# A minibinder against a Brevibacillus DinB-like protein

The starting design was a 68-residue, three-helix minibinder that lay across the helices and neighboring loops of a DinB-like domain-containing protein from Brevibacillus. Every structure and every judgment of binding here came from computation, not experiment.

Target sequence: MNIHAVRTELIDKVDGLSDTELNQRAMEGVWTIGQVLEHLYLTEKAVAYHVRKALSNEDVQIEPKSISLILDRSNKVQAPAPYEPTDEPKHLQDLLLKLESTRTSLLAACEGAESSQLAKKGFTHPAFGLLDINQWIEFVGLHEQRHLEQIKEIKAHLSV

Starting binder: QLSSSSFLGFIDYPQLLRIMKRVFREYPGKSSREKRELILEEYFRRNPDLTPEQREDVEFSMLLFGFQ

Predicted starting complex, target first:
């Protein structure tokens, strides 16, 4: 999944939403668009943090594996979600700045490294096991695509 | 199998997940922050030799759990 293409479509889908629309709840128990964006920020922040540190660690042997299951929204991941988005009102421009800042940090951590070098570094995902840095970048794209589909569903419910 | 030489290989994810499931089951009314504090307290109690940096790594790894 191309993280730039997904991010471009994400911005297109949320650009022009008012903060009222951003914080409107489509139904009880469902995240708002603002909460989905905050979740994307928090997840990518964690990935960027660990990628930076993994690149300073010893080379590891990592087996290829598919993580495309992330796109399947028919079932929630069964693991508890200890970092829920907050209930505080979200502001679109603040969230977009946070998303851009975190993406910049992720890409900066990988700057100057070849794909073959990134393939030798990695860390463990709680569900998928050990992933290399290329796969973590793929994870970011797939995870964002999953939540882009969620945002499209919320927009449809809210007629925005 | 996680390698001891891999970054974050020191994290016992099966244990962490068991603690998380227990806290979510036993304390459904607590906030997400309160649940995180209980999970981390129990995990650090069971893993007392972690450095401050390793504890921070555990805290950040918790952000990777849960997709809606």
């Amino acid at each position: 999944m191309n993280i730039h293409a997904v991010r471009t479509e994400l911005i297109d889908k949320v650009d022009g939403l008012s903060d009222t629309e951003l914080n409107q709840r489509a139904m009880e128990g469902v995240w708002t668009i603002g909460q989905v964006l905050e979740h994307l920020y928090l997840t990518e922040k964690a990935v960027a943090y660990h990628v930076r540190k993994a690149l300073s660690n010893e080379d590891v042997q990592i087996e290829p594996k598919s993580i495309s299951l992330i796109l399947d929204r028919s079932n929630k991941v069964q693991a508890p979600a200890p970092y829920e988005p907050t209930d505080e009102p979200k502001h679109l421009q603040d969230l977009l700045l946070k998303l851009e800042s975190t993406r910049t940090s992720l890409l900066a951590a990988c700057e100057g490294a070849e794909s073959s070098q990134l393939a030798k570094k990695g860390f463990t995902h709680p569900a998928f096991g050990l992933l290399d840095i290329n796969q973590w970048i793929e994870f970011v794209g797939l995870h964002e695509q999953r939540h882009l589909e969620q945002i499209k569903e919320i927009k449809a419910h809210l007629s925005v | 199998q996680l390698s001891s030489s891999s970054f974050l290989g020191f994290i016992d994810y099966p244990q962490l997940l068991r603690i998380m499931k227990r806290v979510f089951r036993e304390y459904p009314g607590k906030s997400s922050r309160e649940k995180r504090e209980l999970i981390l307290e129990e995990y650090f109690r069971r893993n007392p030799d972690l450095t401050p940096e390793q504890r921070e790594d555990v805290e950040f790894s918790m952000l990777l759990f849960g997709f809606q």

The binder's third helix ran along target A46, Y49, H50 and K53, while binder F7 and L8 reached target H50 and F123 from the N-terminal loop. The first two helices met the target loop around P80–E84, and the C-terminal tail extended toward target R146.

Each variant carried two binder substitutions made on the parent, meaning the best design so far. Substitutions were carried forward only when the variant ranked better.

## The third helix and its neighbors

The first variant combined R36→K and D57→E. R36 had lain against target P82 and Y83, hydrogen-bonding to the P82 backbone, while D57 had a hydrogen bond to target Y49 and a salt bridge to target K53. The variant ranked worse. It yielded no reliable pose, but since both charges were preserved, side-chain length or bonding geometry may have mattered.

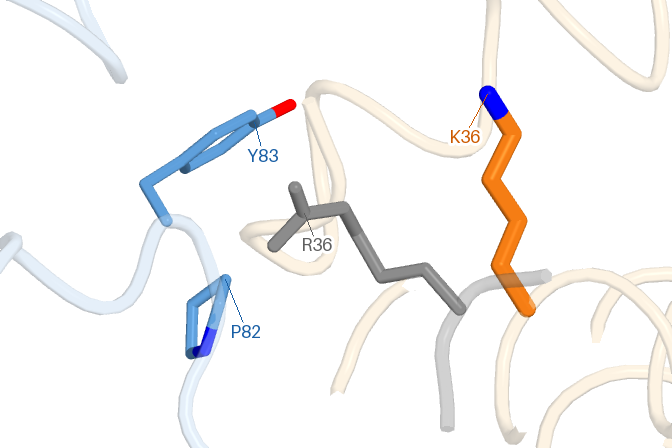
R36→K is shown with the old side chain in gray, the new one in orange, and target P82 and Y83 in blue. Dashes in these pictures mark polar contacts in a single prediction; the description keeps to bonds found in a majority of the models.

Next came E59→S and L64→M. E59 had only grazed target Y83, whereas L64 had nestled against target P126 and W136. This pair also ranked worse, and its placement was uncertain. Flexible methionine may have filled that hydrophobic site less well than branched leucine, though E59→S could have contributed.

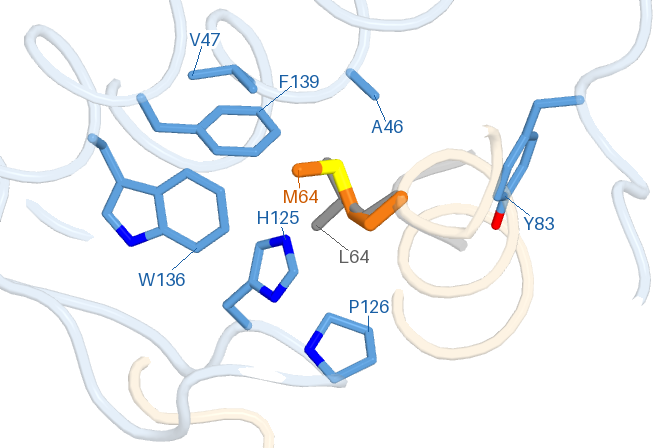
L64→M is shown among target A46, P126 and W136.

L63→I altered a residue touching target A46 and Y83, and F67→L shrank one touching target V77, H125, F139, H143 and R146. The variant ranked far better and became the parent. I63 kept both neighbors and added target L42, while L67 moved to target F128. Binder Q68 gained target A81 but lost a hydrogen bond to target Q150. Isoleucine, which branches nearer the backbone, plausibly fitted the target helix more closely, but neither substitution was tested alone.

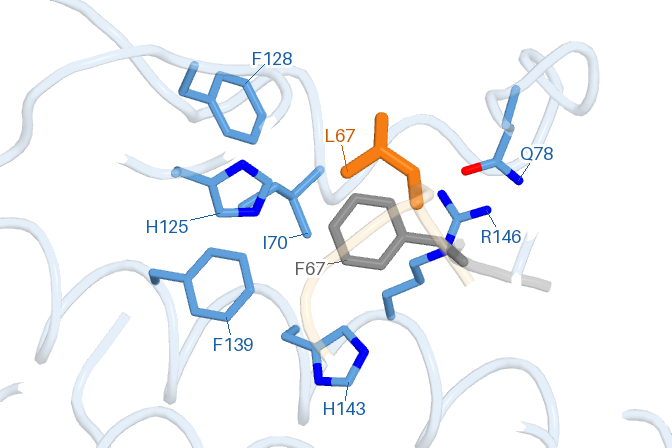
F67→L is shown near target H125, F128, F139, H143 and R146.

## The N-terminal loop and the face around target H50

F7→Q was paired with E56→W. F7 had contacted target H50, K53, A54, N57 and F123, and E56 had hydrogen-bonded to target Y49. The result ranked worse than the parent. Q7 made only a backbone hydrogen bond with target T124, W56 scarcely reached target Y49, and binder L64 lost target A46. Removing a broad aromatic surface probably hurt, as may losing the glutamate's bond.

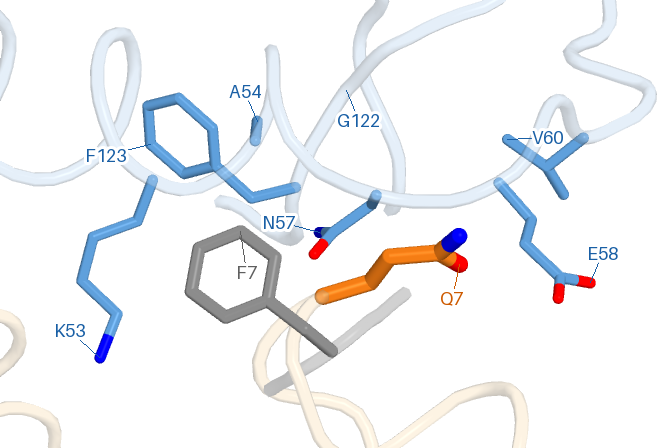
F7→Q is shown beside target K53, A54, N57 and F123.

S6→V changed a loop residue resting on target F123, while L17→R changed a first-helix residue that brushed target A79 and P80. Together they ranked far worse. V6 had no lasting contact, and binder S61 lost its backbone hydrogen bond to target H50, although R17 bonded to the backbone of target P126. Valine may have disturbed the loop's shape enough to outweigh that new bond.

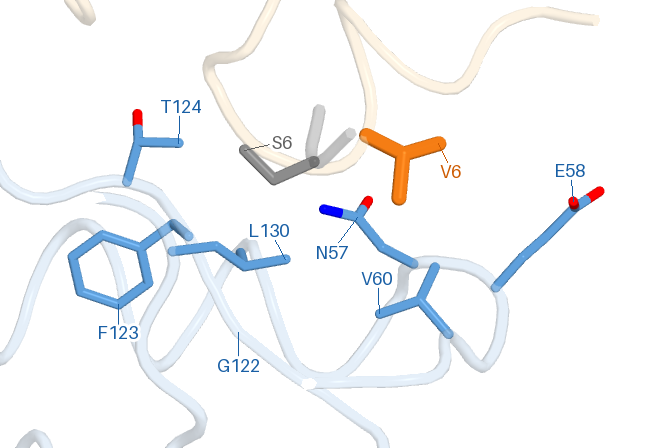
S6→V is shown near target N57, E58 and F123.

In the variant with E56→D and I63→T, the glutamate had been bonded to target Y49 and the isoleucine seated against target L42, A46 and Y83. It ranked far worse, without a dependable pose. A hydroxyl group would likely be poorly satisfied in that largely nonpolar patch, and the shorter aspartate might not have reached the tyrosine.

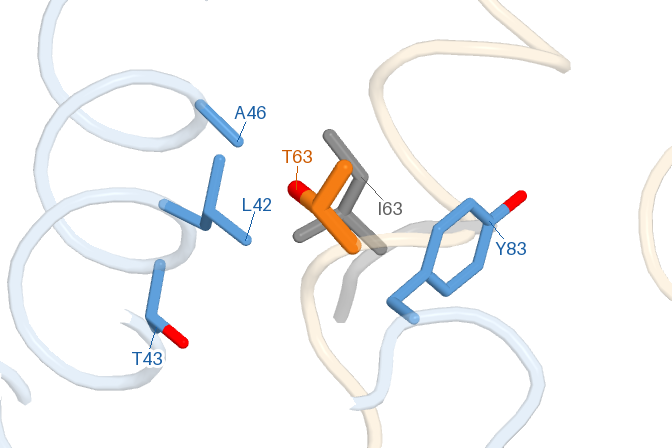
I63→T is shown with target L42, T43, A46 and Y83.

F7→Y and F60→Y each added a hydroxyl to a ring. F7 had occupied the patch around target H50 and F123, and F60 had covered target K45, A46, Y49 and H50. This variant ranked far better, and both tyrosines were carried forward. The rings retained their neighbors, and Y7 gained a hydrogen bond to target H50. Binder S61 added a bond to that histidine, and binder S32 one to the target P82 backbone. The likely benefit was extra polar bonding with the ring packing preserved, but each tyrosine's share was unknown.

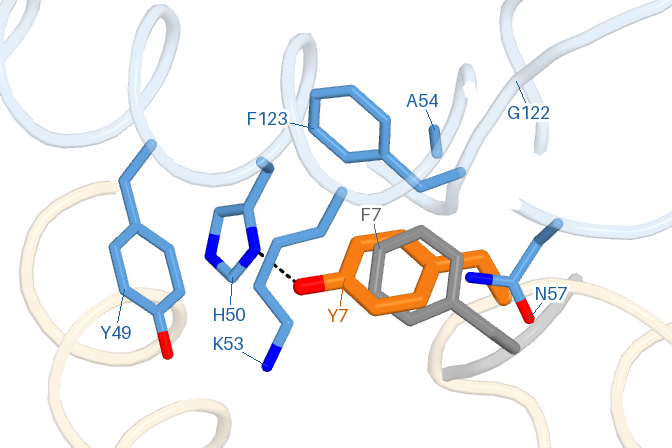
F7→Y is shown beside target H50, K53, A54 and F123.

L8→V shortened a side chain lying on target H50 and F123, and E56→Y replaced one lying on target Y49. The pair ranked far worse. V8 touched target L130 instead, Y56 hardly met target Y49, and binder S32 lost its bond to target P82. Valine was perhaps too short to span leucine's site, and tyrosine apparently offered little in return.

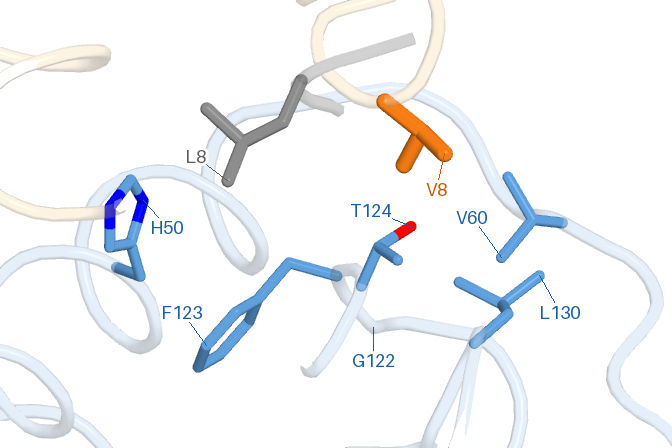
L8→V is shown with target H50, F123 and L130.

## The charged edge and the target's proline-rich loop

E56→R and D57→R reversed neighboring charges. Both acids had contacted target Y49, and D57 had also paired with target K53. The variant ranked far worse and could not be placed with confidence. Trading a salt bridge for positive charges beside a lysine was a plausible cause.

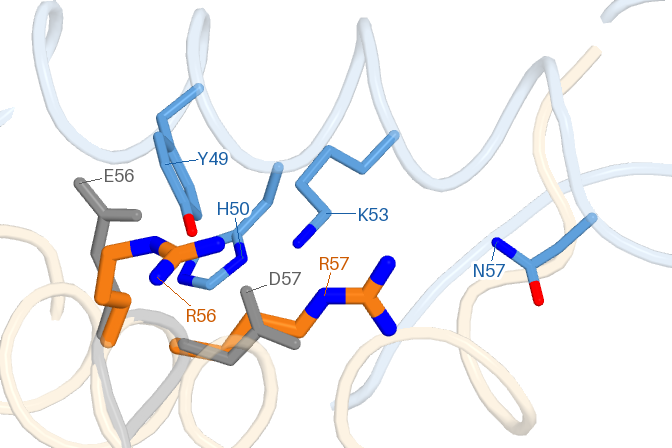
E56→R and D57→R are laid onto the earlier design's pose near target Y49, H50, K53 and N57.

Another variant joined F24→K with E59→S. F24 had covered target P80, A81 and P82, while E59 had skimmed target Y83. It ranked worse. K24 retained only target A81, S59 made no consistent contact, and binder S32 and R36 lost their bonds to target P82. Aromatic rings stack well on prolines, so losing this one may have loosened the modelled hold on the whole loop.

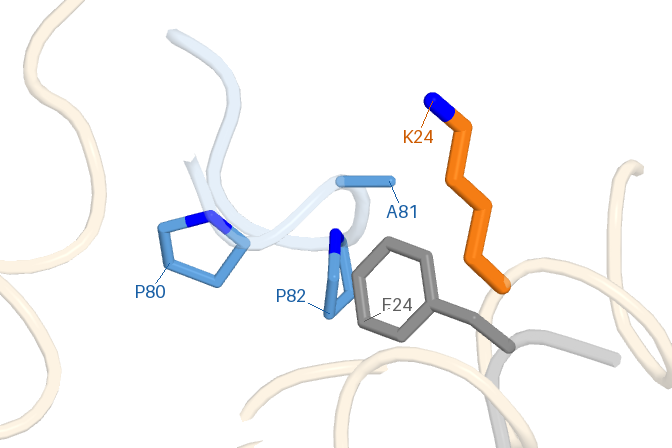
F24→K is shown against target P80, A81 and P82.

Y13→F removed the hydroxyl from a ring touching target T124, and E53→D shortened an acid salt-bridged to target K53. The ranking was about the same, so the parent stayed. F13 still met target T124, suggesting that the hydroxyl was dispensable, but D53 lost the salt bridge. New hydrogen bonds from the binder backbone to target H50, V77 and Y83 may have offset this and other losses.

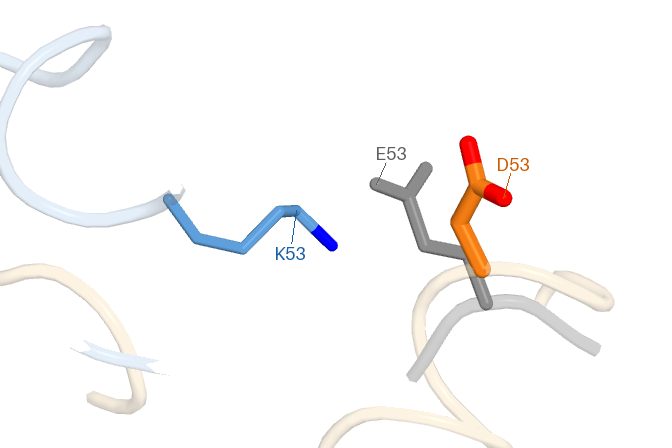
E53→D is shown beside target K53.

E56→P and I63→R replaced the glutamate lying on target Y49 and the isoleucine touching target L42, A46 and Y83. The result ranked far worse, and no trustworthy pose emerged. Proline may have distorted the third helix, while arginine was probably too bulky and charged for isoleucine's site.

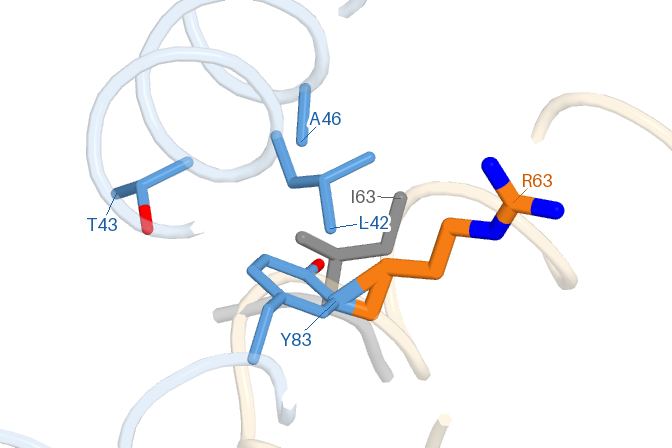
I63→R is shown with target L42, T43, A46 and Y83.

## The first helix and the center of the interface

L17→R returned, this time with S61→T. L17 had only just reached target P80, and S61 had hydrogen-bonded to target H50 through both backbone and side chain. The variant ranked better and replaced the parent. R17 again bonded to the target P126 backbone, and T61 preserved serine's bonds. Binder Q1 gained a backbone bond with target Q61, and binder L2 met target L130. Arginine's long reach and threonine's extra methyl could each have helped. Because R17 had also appeared in a far worse variant, the accompanying substitution seemed to matter.

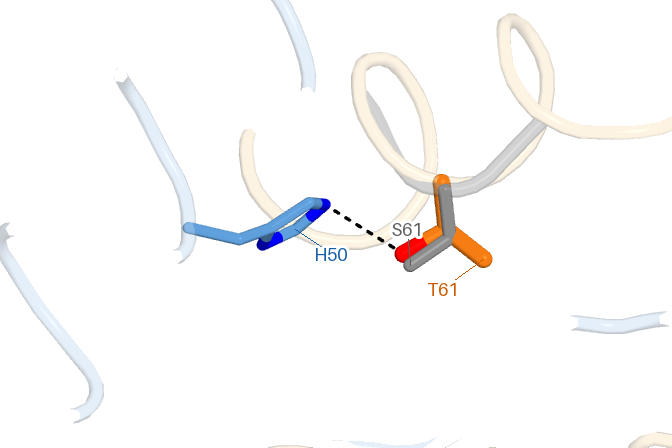
S61→T is shown beside target H50.

Y13→G and R17→V changed the ring resting on target T124 and the arginine bonded to target P126. This combination ranked far worse. Neither new residue stayed in touch with the target, and binder Q1 and L2 also lost contacts. Both replacements were probably too short, and glycine tends to destabilize helices.

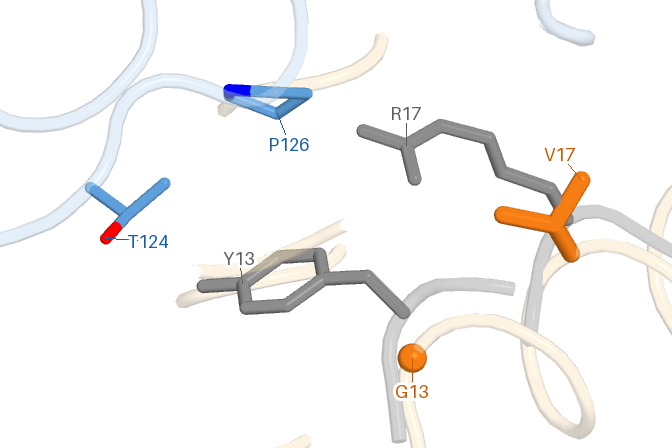
Y13→G and R17→V are shown with target T124 and P126.

R17→W, at the residue bonded to target P126, came with L64→A, where leucine had contacted target A46, P126 and W136. The design ranked far worse. W17 rested on target P80, while A64 only grazed target T43 and A46. Alanine likely left a hydrophobic gap, although the missing arginine bond could also explain the drop.

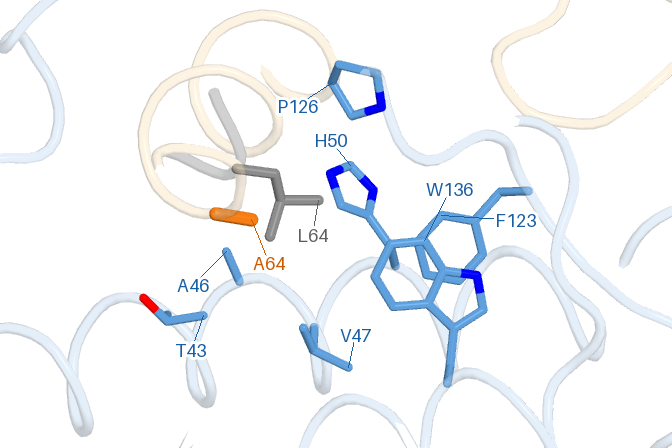
L64→A is shown among target T43, A46, P126 and W136.

L8→I reshaped the side chain on target H50 and F123, and F24→Q replaced the ring over target P80–P82. These substitutions ranked far worse than the parent. I8 kept leucine's neighbors, but Q24 almost lost touch with the target loop, and binder Y7 lost target F123. As with lysine, a polar residue seemed a poor partner for the prolines, though isoleucine may also have shifted the N-terminal loop.

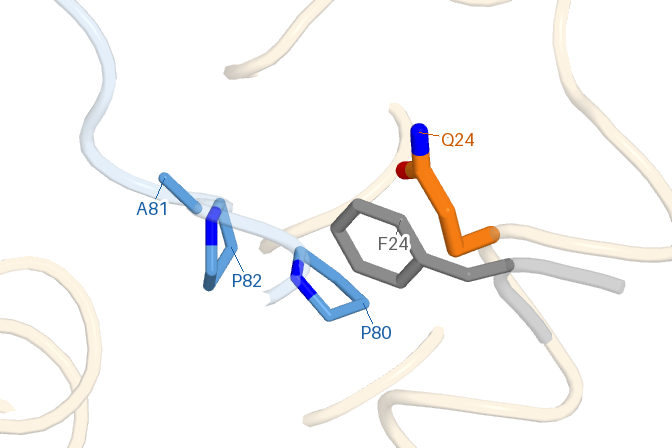
F24→Q is shown against target P80, A81 and P82.

## Around target Y83 and the binder's ends

S32→F was combined with I63→V. S32 had hydrogen-bonded to the backbone of target P82 and E84, and I63 had sat against target L42, A46 and Y83. The variant ranked worse. F32 leaned on target E84 without those bonds, and binder R36 lost its bond to target P82. V63 kept the same neighbors, so the lost hydrogen bonds were the more visible explanation, but valine's smaller volume may have counted too.

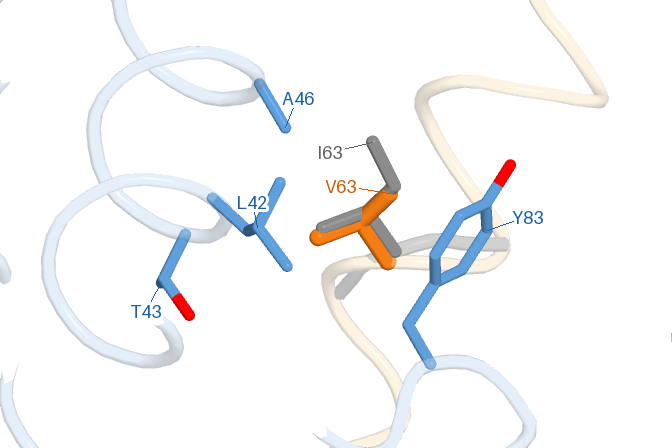
I63→V is shown with target L42, T43, A46 and Y83.

Q1→E and L67→N altered opposite ends of the binder. Q1 had shared a backbone bond with target Q61, and L67 had by then settled against target I70 and V77. The variant ranked about level with the parent and was not kept. E1 had no stable contact, N67 touched target S74, and binder G66 gained a backbone bond with target P80. The ends appeared flexible enough to exchange one contact for another.

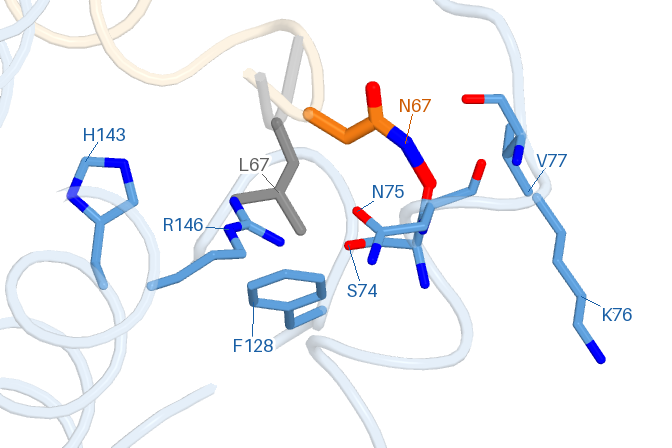
L67→N is shown near target S74, N75, K76 and V77.

## What this target wants from a binder

The best design carried F7→Y, L17→R, F60→Y, S61→T, L63→I and F67→L. It ranked far better than the start, with a confidently predicted interface.

Final binder: QLSSSSYLGFIDYPQLRRIMKRVFREYPGKSSREKRELILEEYFRRNPDLTPEQREDVEYTMILFGLQ

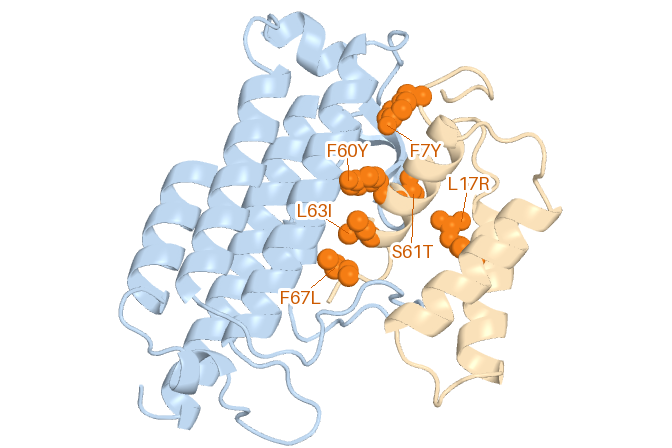
The final complex is shown with the target in pale blue, the binder in pale orange, and side chains that differ from the start as orange spheres.

Because substitutions came in pairs, each position's preference remained an inference. At the center, the predictions favored binder tyrosines at 7 and 60 and a small hydroxyl-bearing residue at 61, all around target H50. They also favored branched hydrophobic side chains: binder L8 on target F123, I63 among target L42, A46 and Y83, and L64 against target P126 and W136.

Farther out, they favored an aromatic ring at binder 24 over target P80–P82, hydrogen bonds from binder R17, S32 and R36 to the target backbone, and binder acids E56 and D57 facing target Y49 and K53. The binder's ends seemed more tolerant. The predictions argued against shrinking the hydrophobic anchors, making positions 24 or 63 polar, placing positive charge at 56 and 57, and putting glycine or proline into the contacting helices.